# Nanobody replacements against a Planctomycetales Hpt domain protein

The target was an Hpt domain-containing protein from a Planctomycetales bacterium, possibly a single domain of it. The site was a mostly helical surface beside its N-terminus.

Target sequence: MKPTEDVLDREAALSAALHDPSLLSQLVGLFAGYYPGLLDDIRDAVSAQDSVQVRETVHRLKGAIGTFHSREAFQTARKLEAMAKDGELADAMLTYRQLAEQVLTLAAVLDHLVLELQSETANG

Starting nanobody: QVQLVESGGGLVQAGGSLRLSCAASGFTSRRVLMRWYRQAPGKEREWVAAIAEINGRTYYADSVKGRFTISRDNAKNTVYLQMNSLKPEDTAVYYCNVLAYSGGGTRADYWGQGTQVTVSA

Predicted starting complex, target first:
Amino acid sequence: MKPTEDVLDREAALSAALHDPSLLSQLVGLFAGYYPGLLDDIRDAVSAQDSVQVRETVHRLKGAIGTFHSREAFQTARKLEAMAKDGELADAMLTYRQLAEQVLTLAAVLDHLVLELQSETANG
Amino acid sequence: QVQLVESGGGLVQAGGSLRLSCAASGFTSRRVLMRWYRQAPGKEREWVAAIAEINGRTYYADSVKGRFTISRDNAKNTVYLQMNSLKPEDTAVYYCNVLAYSGGGTRADYWGQGTQVTVSA
Repeated sequence: MKPTEDVLDREAALSAALHDPSLLSQLVGLFAGYYPGLLDDIRDAVSAQDSVQVRETVHRLKGAIGTFHSREAFQTARKLEAMAKDGELADAMLTYRQLAEQVLTLAAVLDHLVLELQSETANG
Repeated sequence: QVQLVESGGGLVQAGGSLRLSCAASGFTSRRVLMRWYRQAPGKEREWVAAIAEINGRTYYADSVKGRFTISRDNAKNTVYLQMNSLKPEDTAVYYCNVLAYSGGGTRADYWGQGTQVTVSA
């Protein structure tokens, strides 16, 4: 199997930060502080079969993911949100696990991008 | 050329332990995540654990939290998966994976050959 090309669009993420590495670093820092609690809340809501809470917490995470134009994580969040809207939570834990992996991957890729940009600035 | 070589698999009784190793070589790109996946017969490959290159932060699938520990030895370019309290449900081929950054938003995944873990009741 081949690499997933939708984890992060580097140019789109830079554009969202106005091509300002400092702003990107701040946005990534806010995301890093925000997503772990949201993932915990989603997991707990799925375990409780609370479709309203799943929909609400997934919607917030989806917005945060959208800041960075992460197609795969965004699509998985949309899927879980739709399952919650329909009240069809039978397979929601599986979808949550996929989402959690993708968000953790996104966060690691964003941290790496920020470091690269800081290294480029330090050499300039 | 990139090579990932897993070792440490085998047959173990339920409640036992195994330690998997993944030796990595040949990377010219910066690695982002080092991960373990597993695939049981007739099931889709599932993510198990990850460790981030930049800061060493670890992540676990809910099914293995508290039982499995991922770690690394950067001097040896090796990633480990310590598996404790093994259950028959952990029976699978375990794959080492590295995500490397290729620029432009494209990631490159590298996979090892896999190592069999069999947990008998």

All structures and outcomes here are model predictions, plausible but experimentally unverified. Numbering is sequential along each chain, and residues belong to the nanobody unless marked as the target's. Each trial was compared with the template, the best design at that point.

## Trial 1: p.Arg107Tyr

When p.Arg107Tyr was introduced into the starting design, predicted binding improved, making this the template. In CDR3, arginine had touched target Thr4 and Val7 and formed a salt bridge with target Glu72. Tyrosine kept Thr4, packed against target Val109 and His112, and hydrogen-bonded to the histidine. A ring offering both packing and a hydroxyl apparently outweighed losing that bridge and another between Arg35 and target Glu101.

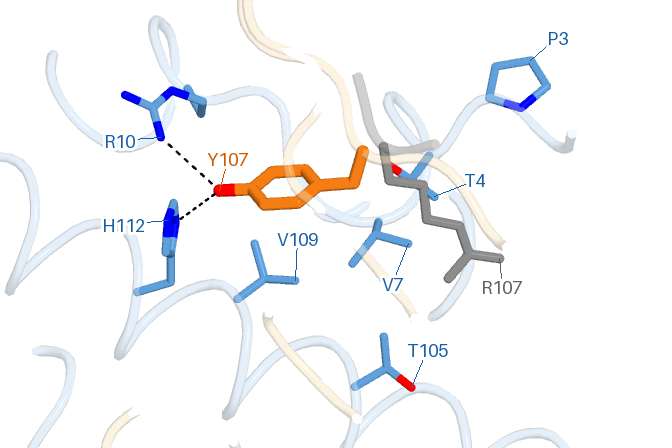
p.Arg107Tyr near target Thr4, Val109 and His112, with the old side chain gray, the new one orange and target residues blue. In every panel, a dashed line is a polar contact in that particular model; the text counts only contacts that most of the models share.

## Trial 2: p.Val32Ile and p.Ala52Asn

Following p.Val32Ile and p.Ala52Asn, the nanobody was predicted to bind much more strongly, and both were carried forward. In CDR1, isoleucine kept valine's contacts with target Ala108 and His112 but lost Val109. In CDR2, where alanine had made no stable contact, asparagine reached target Ala108 and hydrogen-bonded to target Asp111. An amide suits that carboxylate, but neither replacement was isolated.

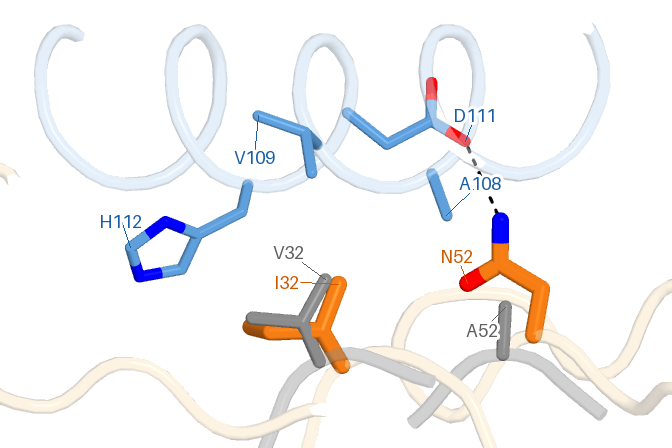
p.Val32Ile and p.Ala52Asn with target Ala108, Val109, Asp111 and His112.

## Trial 3: p.Tyr101Arg

For the p.Tyr101Arg variant, predicted affinity stayed about level, and the template stood. Like tyrosine, this CDR3 arginine lay against target His112. It added a salt bridge to target Glu116, perhaps offset by the nearby positive charge of target Arg10 and by Tyr107 losing its histidine contacts.

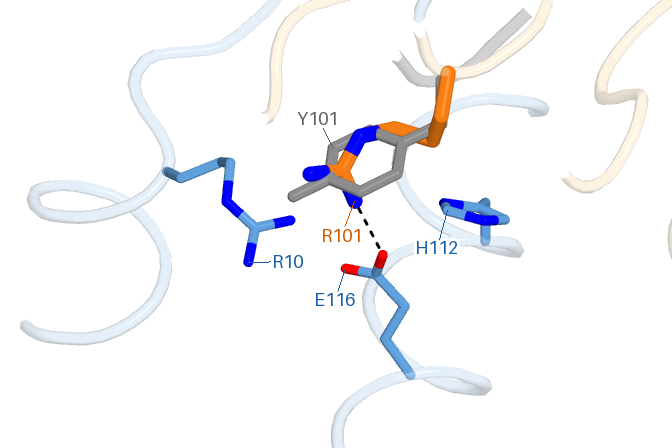
p.Tyr101Arg with target Arg10, His112 and Glu116.

## Trial 4: p.Leu99Ser

The p.Leu99Ser mutant had diminished predicted binding and was dropped. The CDR3 leucine had only grazed target Thr105 and Val109, and serine made no lasting contact. Contacts elsewhere were both gained and lost, leaving the cause unclear, though leucine may have supported neighbouring side chains.

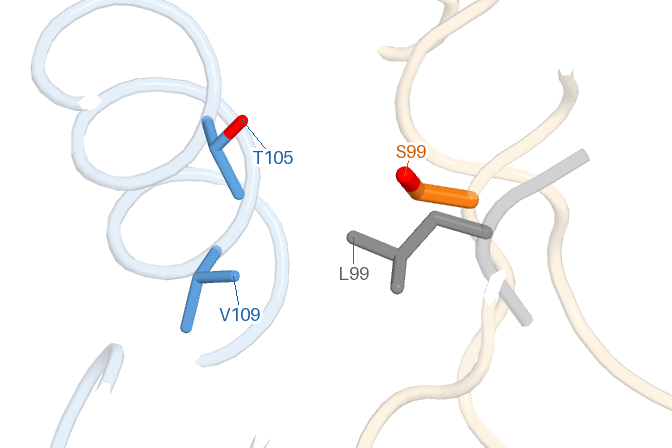
p.Leu99Ser with target Thr105 and Val109.

## Trial 5: p.Asn52Tyr

The p.Asn52Tyr mutant looked like a step backward in the model and was set aside. Tyrosine retained the hydrogen bond to target Asp111 and added one to the backbone of target Ala108. However, Arg30, Leu33 and Ile54 each lost a packing contact, suggesting that the larger ring displaced its neighbours.

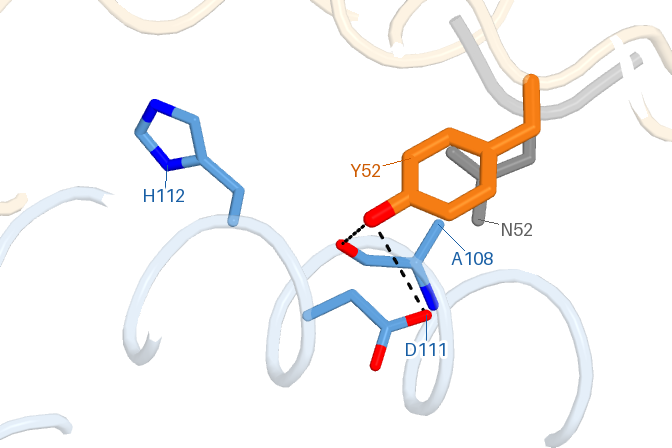
p.Asn52Tyr with target Ala108, Asp111 and His112.

## Trial 6: p.Leu33Trp

When p.Leu33Trp entered the template, predicted binding declined sharply, so leucine stayed. This CDR1 residue had rested against target Leu104, Thr105 and Ala108. With tryptophan, the nanobody could not be placed reliably, probably because the indole was too bulky so close to the helix.

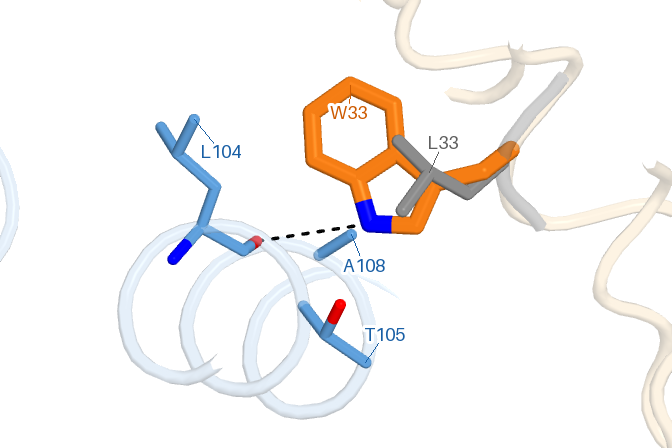
p.Leu33Trp with target Leu104, Thr105 and Ala108.

## Trial 7: p.Arg30Tyr and p.Ile32Tyr

Following p.Arg30Tyr and p.Ile32Tyr, modelled binding was far weaker, and neither was kept. Arg30 had covered target His112 and Leu115, and Ile32 target Ala108 and His112. No dependable complex emerged. Two rings may have crowded CDR1, although either alone could have been responsible.

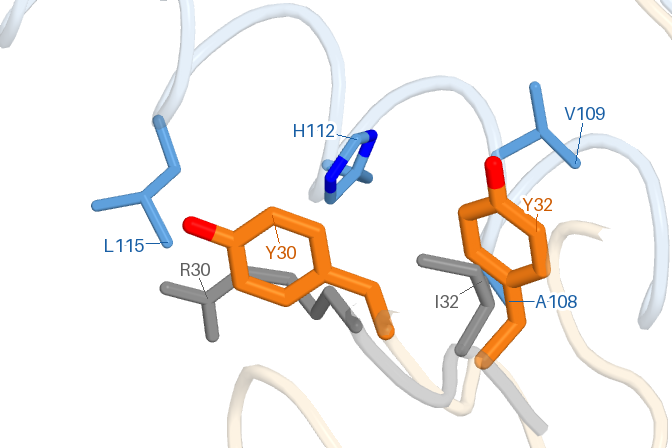
p.Arg30Tyr and p.Ile32Tyr with target Ala108, Val109, His112 and Leu115.

## Trial 8: p.Tyr107Gly

For the p.Tyr107Gly variant, predicted affinity fell steeply, and the template was unchanged. Tyrosine had packed against target Thr4, Val109 and His112, with hydrogen bonds to target Arg10 and His112. Glycine left the binding position uncertain, as expected if that side chain anchored CDR3.

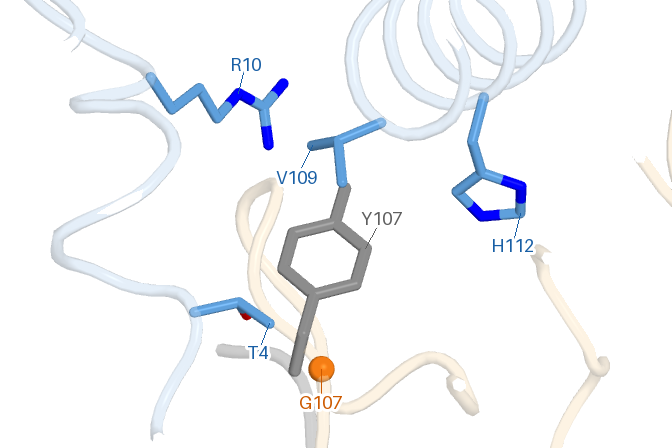
p.Tyr107Gly with target Thr4, Arg10, Val109 and His112.

## Trial 9: p.Arg35Trp

The p.Arg35Trp mutant had enhanced predicted binding and became the template. This CDR1 arginine had hydrogen-bonded to target Thr105, whereas tryptophan lay against target Glu101 and Leu104. Broad nonpolar contact apparently served better here. Framework Glu46 also gained a salt bridge to target Arg97, while Leu33 lost contact with target Leu104.

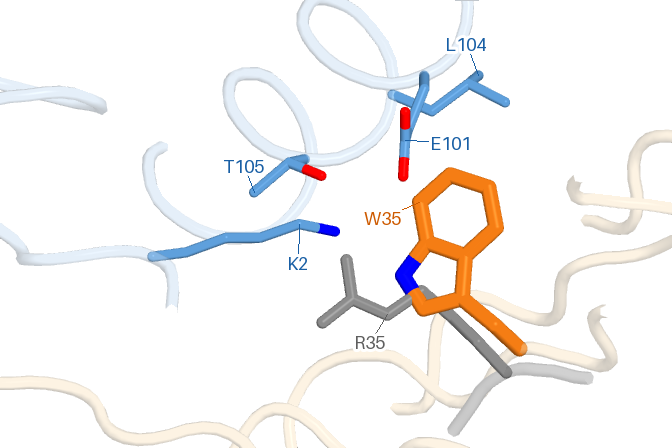
p.Arg35Trp with target Glu101, Leu104 and Thr105.

## Trial 10: p.Tyr101Ala and p.Asp109His

The p.Tyr101Ala and p.Asp109His mutant looked like a wash in the prediction and was not adopted. Alanine lost tyrosine's hydrogen bond to target Glu116 and only brushed target His112. Also in CDR3, histidine gave up aspartate's contacts with target Met1 and the Lys2 backbone, just grazing target Thr4. These contacts seemed dispensable, unless the replacements compensated for each other.

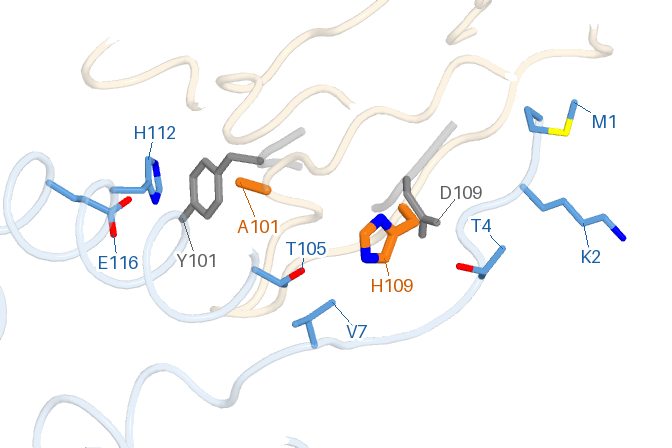
p.Tyr101Ala and p.Asp109His with target Met1, Lys2, Thr4, His112 and Glu116.

## Trial 11: p.Leu33Phe and p.Tyr107Asn

When p.Leu33Phe and p.Tyr107Asn were introduced, predicted binding declined greatly, and both were discarded. No convincing arrangement was found. Phenylalanine may have crowded leucine's place against target Thr105 and Ala108, and asparagine may have been too short to replace the ring against target Val109 and His112. Their effects could not be separated.

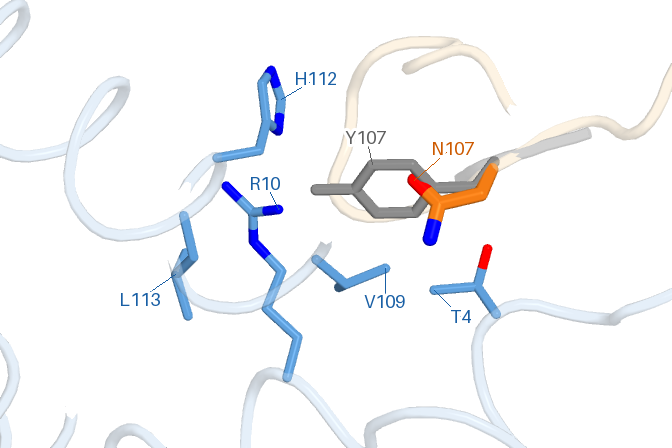
p.Tyr107Asn, laid onto the earlier design's pose, with target Thr4, Val109 and His112.

## Trial 12: p.Gly105Gln and p.Tyr107Thr

Following p.Gly105Gln and p.Tyr107Thr, the nanobody was expected to bind far more weakly, so the template remained. Gly105 in CDR3 had scarcely met target Arg10, whereas Tyr107 had spanned target Thr4, Val109 and His112. The variant could not be positioned with confidence. Losing the ring was the likelier cause, though this pair alone could not establish it.

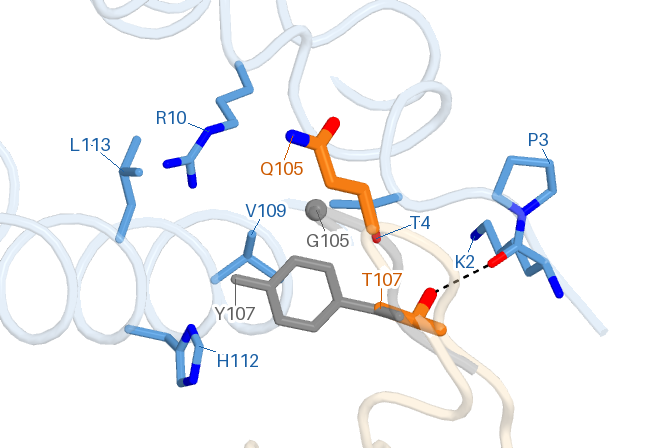
p.Gly105Gln and p.Tyr107Thr with target Thr4, Arg10, Val109 and His112.

## Trial 13: p.Thr106Ala

For the p.Thr106Ala variant, computed affinity stayed roughly level, and threonine was retained. Both side chains only skimmed target Thr4, suggesting that this CDR3 position contributed little. Glu46 lost its salt bridge to target Arg97 without evident cost.

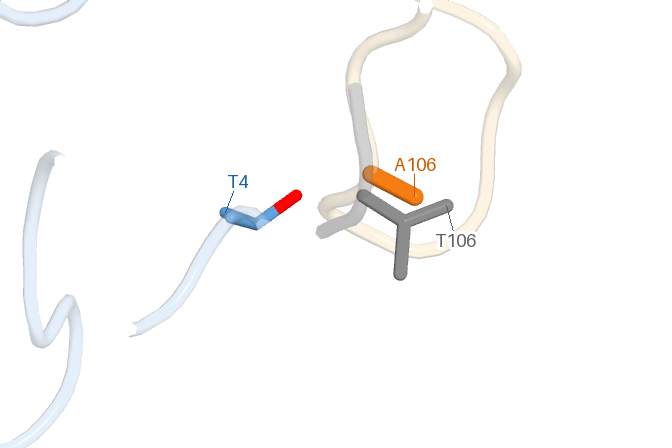
p.Thr106Ala with target Thr4.

## Trial 14: p.Tyr101Thr

The p.Tyr101Thr mutant preserved predicted binding without displacing the template. Threonine still packed against target His112 but lacked the hydrogen bond to target Glu116. Together with the arginine and alanine variants, this suggested a tolerant position.

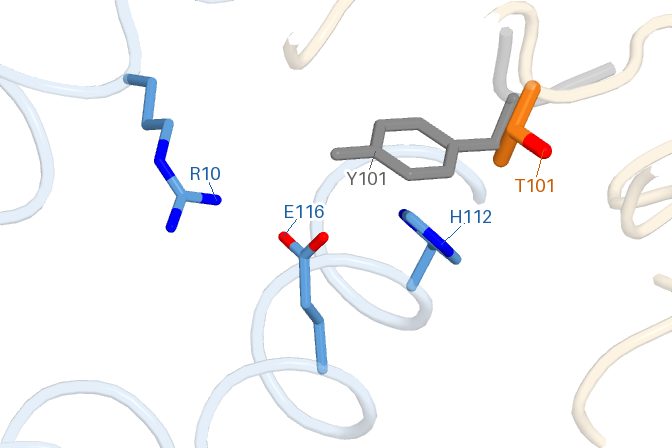
p.Tyr101Thr with target Arg10, His112 and Glu116.

## Trial 15: p.Tyr107Thr

On its own, p.Tyr107Thr looked like a long step backward in the model and was rejected. Again no reliable complex formed, so this replacement was enough to account for trial 12. Threonine offered a hydroxyl but presumably lacked the reach and surface to span target Thr4, Val109 and His112.

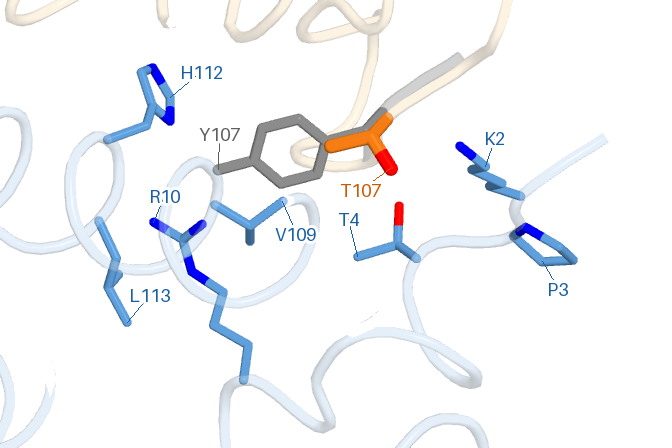
p.Tyr107Thr, laid onto the earlier design's pose, with target Thr4, Val109 and His112.

## Trial 16: p.Trp35Ser

When p.Trp35Ser was introduced, predicted binding declined, and tryptophan stayed. Serine made no persistent contact where the indole had covered target Glu101 and Leu104. Framework Glu46 and Trp47 also lost their bonds to target Arg97. Like the arginine comparison, this pointed to the value of a broad ring here.

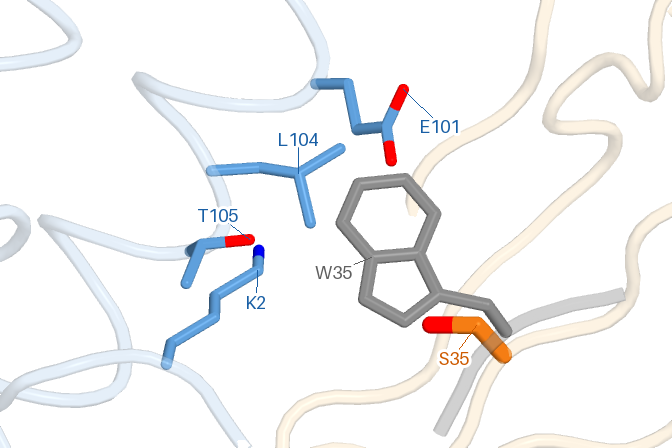
p.Trp35Ser with target Glu101, Leu104 and Thr105.

## The resulting design

The best design came from trial 9 and carried p.Val32Ile, p.Arg35Trp, p.Ala52Asn and p.Arg107Tyr. It had a confidently modelled interface and was predicted to bind far better than the starting nanobody.

Final sequence: QVQLVESGGGLVQAGGSLRLSCAASGFTSRRILMWWYRQAPGKEREWVAAINEINGRTYYADSVKGRFTISRDNAKNTVYLQMNSLKPEDTAVYYCNVLAYSGGGTYADYWGQGTQVTVSA

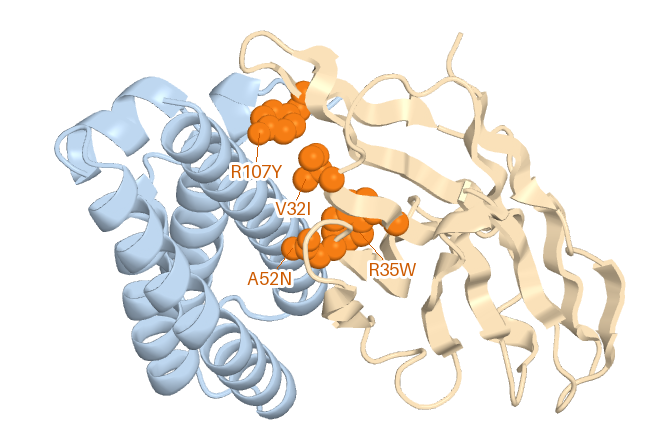
The whole final complex, with the target pale blue, the nanobody pale orange and side chains that differ from the start as orange spheres.

## What this target wants from a binder

The predictions favored two aromatic anchors: Tyr107 against target Thr4, Val109 and His112, and Trp35 against target Glu101 and Leu104. Between them, they favored aliphatic Ile32 and Leu33 around target Ala108, with the compact amide of Asn52 bonding to target Asp111, although Ile32 and Asn52 were only introduced together. Leucine was preferred to serine at 99 despite little direct contact.

Tyr37, Trp47 and Tyr59 also packed against target Glu101 or Leu104, and Ile54 against target Asp111, His112 and Leu115, but none was varied. Positions 101 and 106, and possibly 109, tolerated change without predicted gain.

The predictions argued against small side chains at 35 and 107, and against large rings at 33, at 52, or at 30 and 32 together. Overall, they favored side chains sized to fit the helical surface over simply adding hydrogen bonds or salt bridges.